Target, a peptidoglycan-binding protein from Actinomycetes: MRRLRVSAGLLVATAAMAVAGAPMAHASGNESPQYWNPICLAHGSQNWTVDGGTIPVPTEQLQYGNPYGTADCVEFLQALLGIPEDGSFGPQTNAAVRSFQQANLVRGYCGPVDGIVGPRTWFCLMAQN

Starting binder, a 91-residue minibinder: SEDEVRSRVLATKRLLPFVERRADELGIDLRDPKVKKAMMLAFVVYEELLEERGAEVLPEPDAPEDEPFTPAQREVNERYFRAMLEALRAQ

Predicted starting complex, target first:
């Protein structure tokens, strides 16, 4: 996939189109915010091992309606799921977690289909890369 | 403590632009799954360095994100990036 680059061209204003300036991509077509973000791990991490593979996973447990999760970790989860990274564990995030858990249920170590992101689901989300 | 966590979170937030710039210089795409994995694995080294060196490299919890790096902070960030490259080559 090619990287999108936003040219720094600035249009001298017309009233409404002055808002436009350069195309404000944000790189919207690529979901470009998907590069790795370690900020969640900085809130707390633990080493998790499956089949001799060990990686650091977040200690935060995330679920719909859970007041304990940080926006940083919800954003990380959403990036790993490929959905909008709004930092809010809402119905869309819950459905995406359950779909991920269902798709990986046969692996036996990714957690049950419960919408709860604990170390087993974290491991499978992060190790699939 | 909450201040210690905030300092580590801030350090990590400041690390990201540094890694982006260095990756761009080498033509490394941070969205590549292999690169993401290498960054994750190298984060263990980064956390160990922050724990070992403590206040020498941790920012104050309320410091601005764009504060220039001290030499010690730059050294830690460079060691993270090297660990990431080593992890990437190991794949």
């Amino acid at each position: 996939m090619r990287r999108l680059r936003v040219s720094a061209g600035l249009l001298v204003a017309t009233a409404a189109m002055a808002v436009a300036g350069a195309p404000m991509a944000h790189a919207s077509g690529n979901e470009s915010p998907q590069y790795w973000n370690p900020i969640c791990l900085a809130h707390g991490s633990q080493n998790w091992t499956v089949d001799g593979g060990t990686i650091p996973v977040p200690t935060e447990q995330l679920q719909y309606g859970n007041p304990y999760g940080t926006a940083d970790c919800v954003e990380f989860l959403q990036a790993l799921l490929g959905i909008p990274e709004d930092g809010s564990f809402g119905p869309q995030t819950n459905a995406a977690v359950r779909s991920f858990q269902q798709a990986n249920l046969v692996r036996g170590y990714c957690g049950p289909v419960d919408g709860i992101v604990g170390p087993r689901t974290w491991f499978c989300l992060m190790a699939q890369n | 403590s909450e201040d210690e966590v905030r300092s580590r979170v801030l350090a990590t937030k400041r690390l990201l632009p540094f890694v982006e710039r260095r990756a761009d210089e080498l033509g490394i795409d941070l969205r590549d799954p292999k690169v993401k994995k290498a960054m994750m694995l190298a984060f263990v080294v980064y956390e160990e360095l922050l724990e070992e060196r403590g206040a020498e490299v941790l920012p104050e919890p309320d410091a601005p994100e764009d504060e220039p790096f001290t030499p010690a902070q730059r050294e830690v960030n460079e060691r993270y990036f090297r660990a990431m490259l080593e992890a990437l080559r190991a794949q």

The site centers on a target loop carrying Tyr35, Trp36 and Pro38, and the helix after it, with Ile39, Leu41, Ala42 and His43. Ser45, Ile55 and Pro56 lie on nearby strands. The binder meets this largely hydrophobic surface with its first two helices. All structures and binding outcomes here are computed, and none has been checked by measurement. Each design is compared with the best so far, called the parent sequence.

The first design combines R8F and P33E. The binder's Arg8, in helix 1, grazes the target's Ala42, and its loop residue Pro33 grazes the target's Asn129. In predicted binding, the pair is a large step backward. No reliable pose emerges, and such light contacts do not explain why.

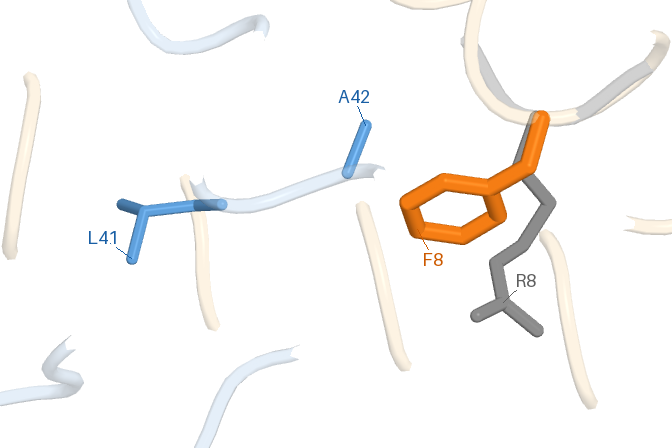
R8F laid onto the parent's pose by target Leu41 and Ala42, with the old side chain gray, the new one orange and target residues blue. Throughout, dashed lines are the polar contacts of just the one model drawn; the description keeps to bonds found in a majority of the models.

Next, R8L comes with V44T, which replaces a helix 2 valine resting on the target's Pro56. Together they weaken predicted binding, and the binder's placement is again uncertain. Threonine's hydroxyl may suit a proline ring poorly, though either change could be responsible.

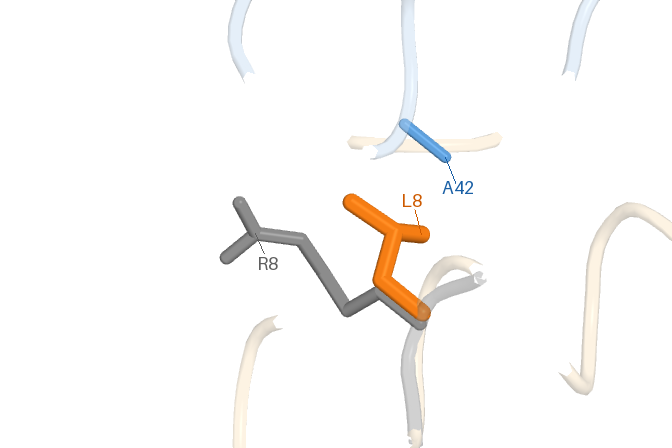
R8L laid onto the parent's pose, near target Ala42.

R8F returns alongside T12M. The binder's Thr12, in helix 1, nestles against the target's Pro38, Ile39 and Ala42. Of the two sequences, the parent is predicted to bind far better. The variant has no dependable pose. Methionine may be too long here, but R8F clouds that reading.

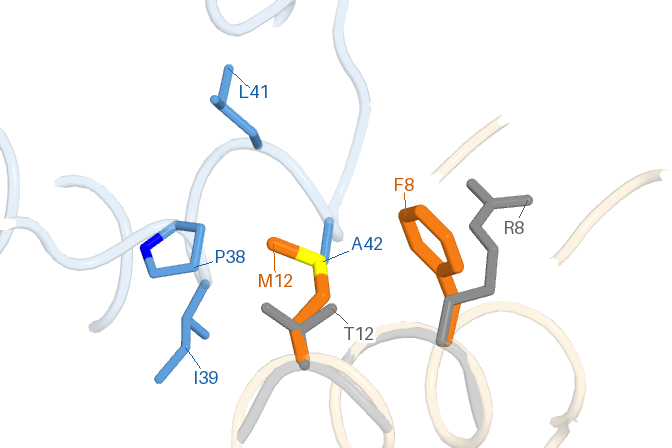
T12M and R8F laid onto the parent's pose, with target Pro38, Ile39, Leu41 and Ala42.

R8E reverses the charge at position 8, while L16Y replaces a helix 1 leucine lying against the target's Pro38 and Ile39. The pair badly impairs modelled binding. With no trustworthy pose, the effects of charge and added bulk cannot be separated.

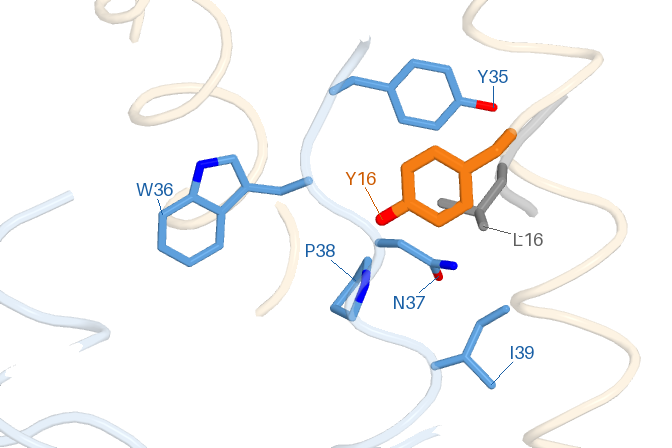
L16Y beside the target stretch from Tyr35 to Ile39.

L16A shrinks that same leucine, and M39L alters a helix 2 methionine touching the target's Trp36. This is a predicted step backward. The binder shifts so that its Ala16, Val19 and Leu39 meet that tryptophan, while its Lys36 and Met40 let go. Alanine may be too small to cover the target's Pro38 and Ile39.

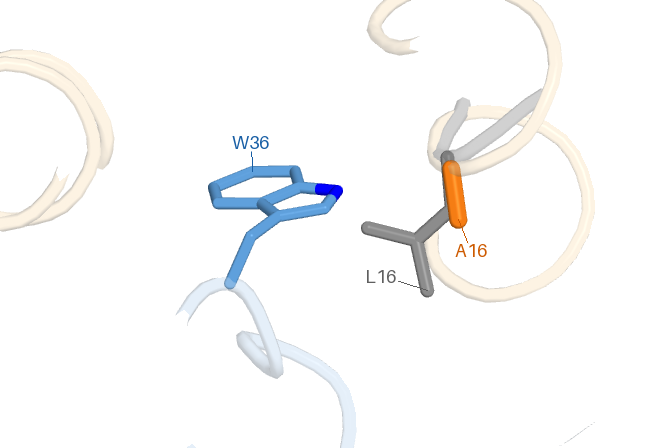
L16A near target Trp36, with the old binder laid onto the new pose.

F43W enlarges a helix 2 phenylalanine that sits on the target's Pro38 and Leu41. This change strengthens predicted binding and enters the parent sequence. Tryptophan keeps those partners, reaches the target's Trp36, Ala42 and Pro56, and hydrogen-bonds to its Ser45. The larger ring probably fills space that phenylalanine leaves open. Elsewhere, the binder's Leu30 settles against the target's Tyr35.

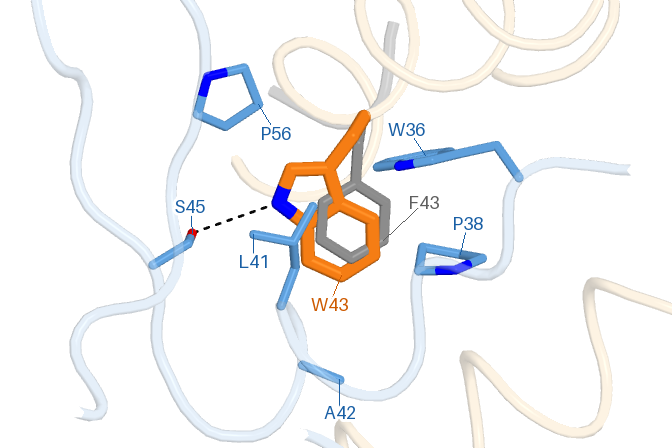
F43W among target Trp36, Pro38, Leu41, Ala42, Ser45 and Pro56.

R8L now joins V9F in helix 1. In the new parent, Arg8 hydrogen-bonds to the backbone of the target's Ala42, and Val9 touches the target's Ala42 and His43. The parent is expected to be much the better binder. The variant finds no clear pose. Leucine cannot make that side-chain bond, and phenylalanine may crowd the target helix.

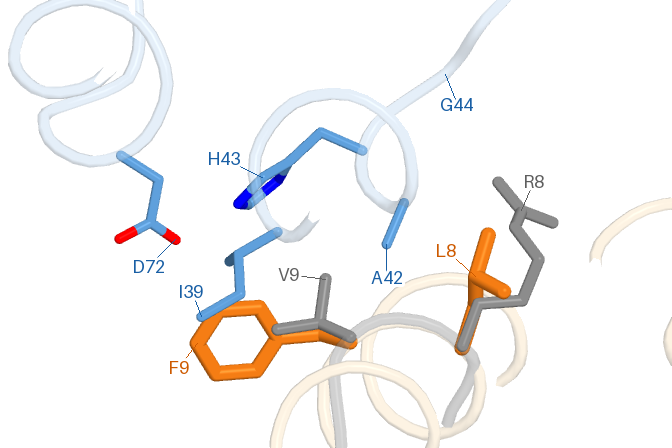
V9F and R8L laid onto the parent's pose, near target Ile39, Ala42 and His43.

V5K replaces a helix 1 valine that brushes the target's Ala42 and His43, while W43F undoes the tryptophan and its broad reach. The combination sharply impairs predicted binding. Lys5 finds no lasting partner, and Phe43 retains only the target's Trp36, Pro38 and Leu41. Given the isolated F43W result, the smaller ring likely explains part of the loss.

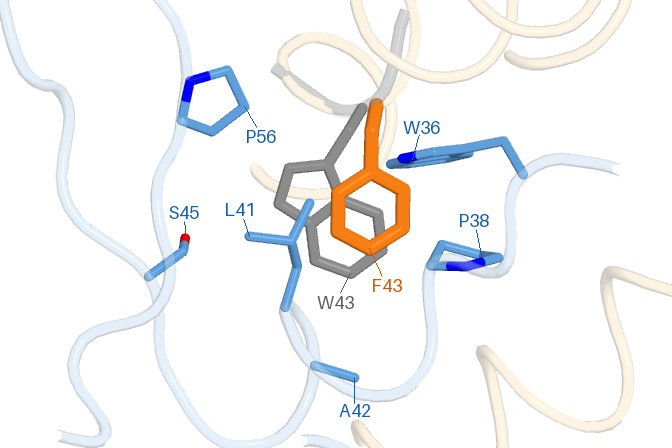
W43F among target Trp36, Pro38, Leu41, Ala42, Ser45 and Pro56.

T12L changes the threonine facing the target's Pro38, Ile39 and Ala42, and L30V shortens the loop leucine on the target's Tyr35. Computed binding takes a large step backward. Both new residues keep their partners, but the binder's Val9 and Trp43 lose the target's Ala42, and the bond to its Ser45 disappears. The bulkier Leu12 may be propping the surfaces apart.

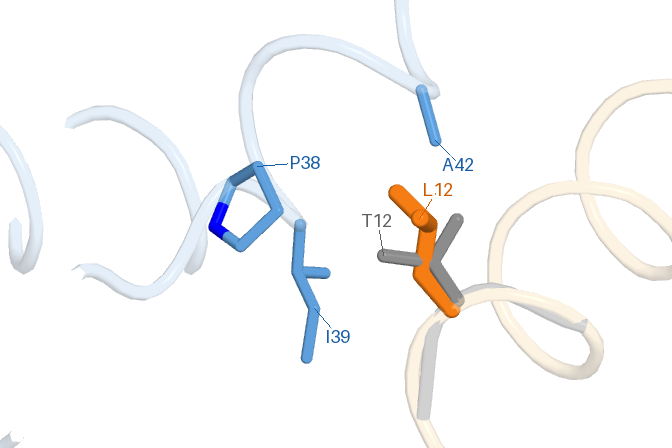
T12L by target Pro38, Ile39 and Ala42, with the old binder laid onto the new pose.

R8Y and W43Y put tyrosines in place of the binder's backbone-bonding arginine and wide-reaching tryptophan. They greatly weaken predicted binding, leaving no credible pose. Tyrosine probably reproduces neither arginine's flexible reach nor tryptophan's breadth.

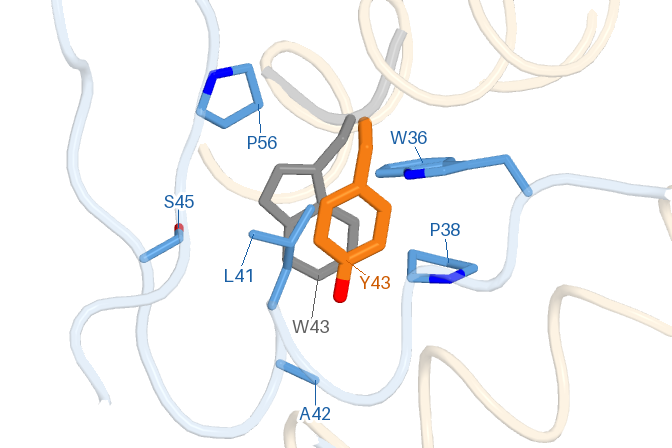
W43Y laid onto the parent's pose, with target Trp36, Pro38, Leu41, Ala42, Ser45 and Pro56.

Y80L alters a helix 3 tyrosine that only skims the target's Trp36. Between parent and variant, the prediction strongly favors the parent. Leu80 makes no steady contact and the binder shifts, losing Met40's hold on the target's Trp36 and Trp43's bond to the target's Ser45. The tyrosine may brace the binder's interface helices.

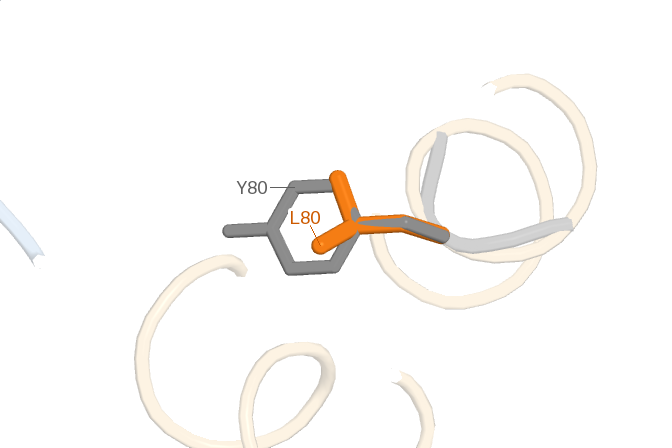
Y80L, with the old binder laid onto the new pose and no target residue close enough to draw.

Y80M tries a flexible side chain for the same tyrosine. It impairs predicted binding, though less severely. Met80 has no stable target partner either. In a shifted pose, the binder's Lys13 gains a salt bridge to the target's Asp72, but helix 2 loses contacts with the target's Ser45, Pro56 and Met126. Both results suggest a supporting role for the aromatic ring.

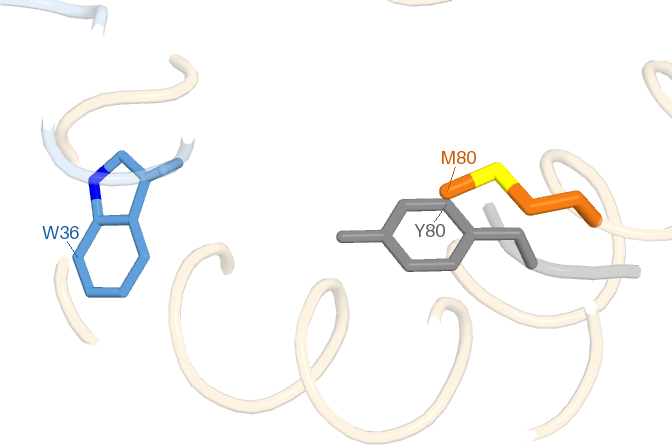
Y80M near target Trp36.

R31S trims a loop arginine lying on the target's Gln34. M40K accompanies it, replacing a helix 2 methionine that spans the target's Trp36, Ile55, Pro56 and Met126. For predicted binding, this is a major setback. The binder moves, Ser31 loses touch, and Lys40 keeps only the target's Trp36. A charge is probably unwelcome on this greasy patch.

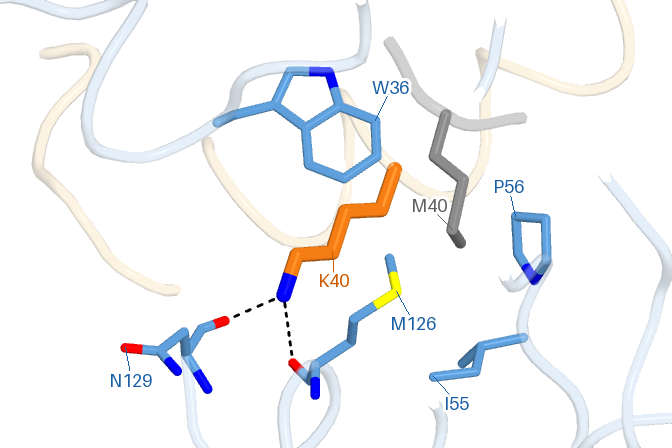
M40K with target Trp36, Ile55, Pro56 and Met126.

T12S removes a methyl group from the threonine against the target helix, and R31Y replaces the arginine on the target's Gln34. The changes greatly weaken modelled binding. Tyr31 hydrogen-bonds to the backbone of the target's Glu31 and Ser32, but Ser12 holds only the target's Pro38. New loop contacts may not repay the lost packing.

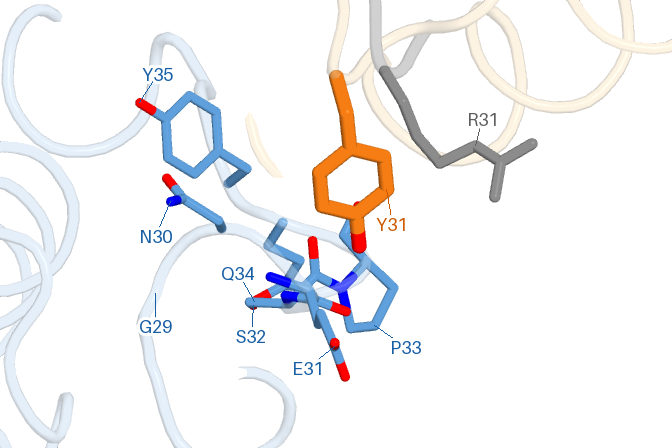
R31Y beside the target stretch from Gly29 to Tyr35.

T12W puts a large ring at that threonine's position, and L41I alters a helix 2 leucine just reaching the target's Ile55. The parent is the better predicted binder by a wide margin. The pose shifts, Trp12 touches only the target's Pro38, and the binder's Ile41 has no steady partner. Tryptophan likely does not fit where threonine does.

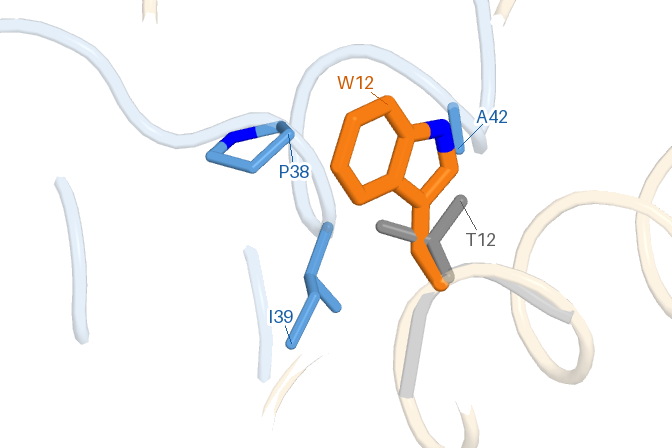
T12W by target Pro38, Ile39 and Ala42, with the old binder laid onto the new pose.

V5K, at the valine brushing the target's Ala42 and His43, is now paired with K36P. The binder's Lys36, in helix 2, leans on the target's Tyr35 and Trp36. The pair improves predicted binding, and both changes are carried forward. In a shifted pose, Lys5 lies against the target's His43, Pro36 against its Trp36, and Leu16 reaches its Asn37. Proline stacks well on aromatic rings, which may help, though neither change is tested alone. The gain comes even as Trp43 loses its bond to the target's Ser45.

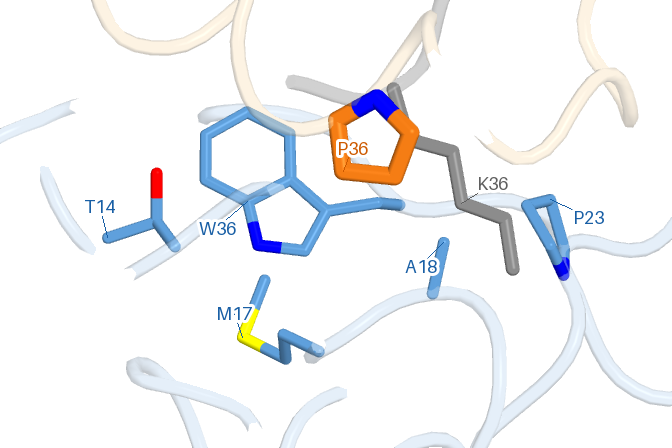
K36P near target Trp36 and Pro23, with the old binder laid onto the new pose.

R31I and Y80K change binder residues that now graze the target, Arg31 at its Pro33 and Tyr35, and Tyr80 at its Pro38. This is a large predicted step backward, with no convincing pose. The result fits a supporting role for Tyr80, although R31I may contribute.

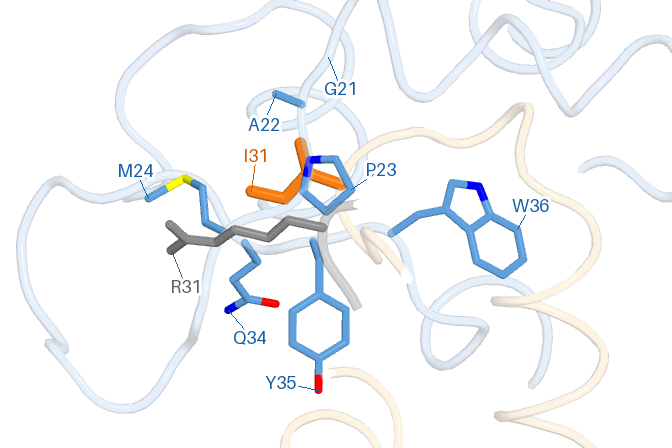
R31I laid onto the parent's pose, near target Gln34, Tyr35 and Trp36.

P36V replaces the proline on the target's Trp36, and M40E the methionine on its Trp36, Ile55 and Pro56. Together they sharply weaken expected binding. The binder shifts, with Val36 touching the target's Tyr35 and Trp36, and Glu40 only the latter. As with lysine, a charge at position 40 seems to forfeit the hydrophobic strand contacts.

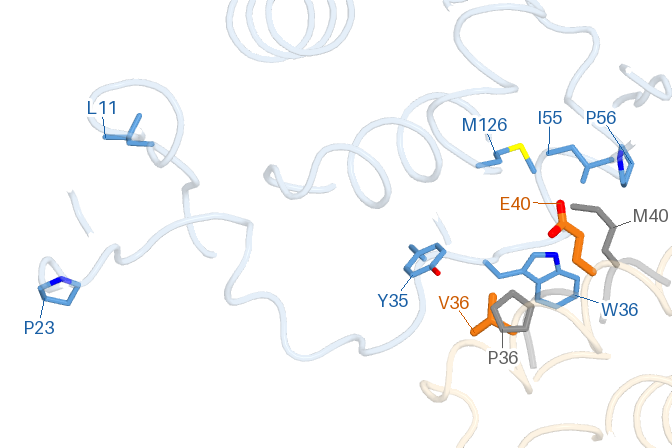
M40E and P36V with target Tyr35, Trp36, Ile55 and Pro56.

V44I and E47K alter helix 2 residues that have no steady target contact in the current parent. Here the variant is the better predicted binder, and both changes stay. Ile44 reaches the target's Pro56, plausibly through its extra carbon, while Lys47 just brushes the target's Ser45. The pose also shifts, letting Arg8 hydrogen-bond to the backbone of the target's Ala42. The credit cannot be divided between the changes.

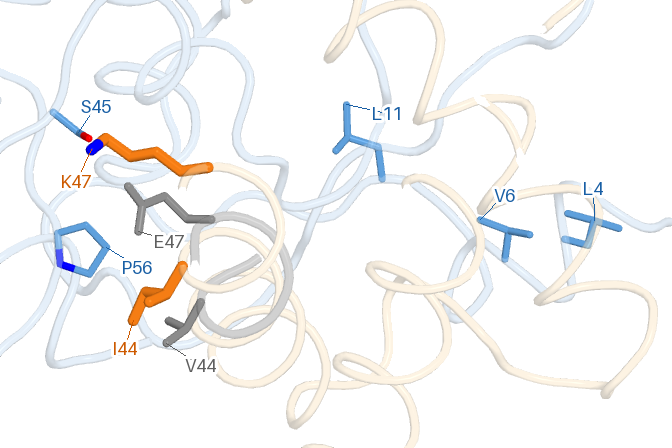
V44I and E47K near target Ser45 and Pro56.

That design is the best overall. It carries V5K, K36P, F43W, V44I and E47K, has a confidently modelled interface, and is predicted to bind far better than the start.

Final binder: SEDEKRSRVLATKRLLPFVERRADELGIDLRDPKVPKAMMLAWIVYKELLEERGAEVLPEPDAPEDEPFTPAQREVNERYFRAMLEALRAQ

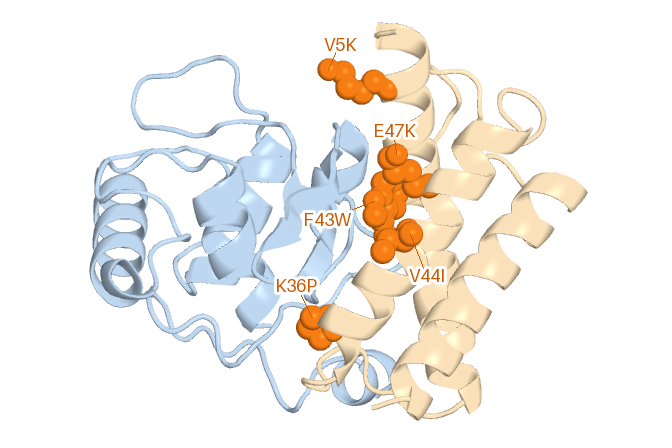
The final complex, with the target pale blue, the binder pale orange and side chains that differ from the start as orange spheres.

For this target, the predictions favor a broad hydrophobic face on binder helix 2. The clearest preference is tryptophan at 43, covering the target's Pro38, Leu41, Ala42 and Pro56. Around it, they favor proline at 36 and methionines at 39 and 40 against the target's Trp36, and isoleucine at 44 on its Pro56.

On binder helix 1, they favor compact Val9 and Thr12 against the target helix, Leu16 on the target's Ile39, and Arg8 within reach of the target backbone. In the final model, Lys5 rests on the target's His43, Lys13 pairs with its Asp72, and Glu20 hydrogen-bonds to its Tyr35.

The predictions argue against charge at binder position 40, resizing Thr12 and replacing Arg8, although all of that evidence comes from paired changes. They also favor keeping the binder's Tyr80, which hardly meets the target yet costs predicted binding even when it is the only residue changed.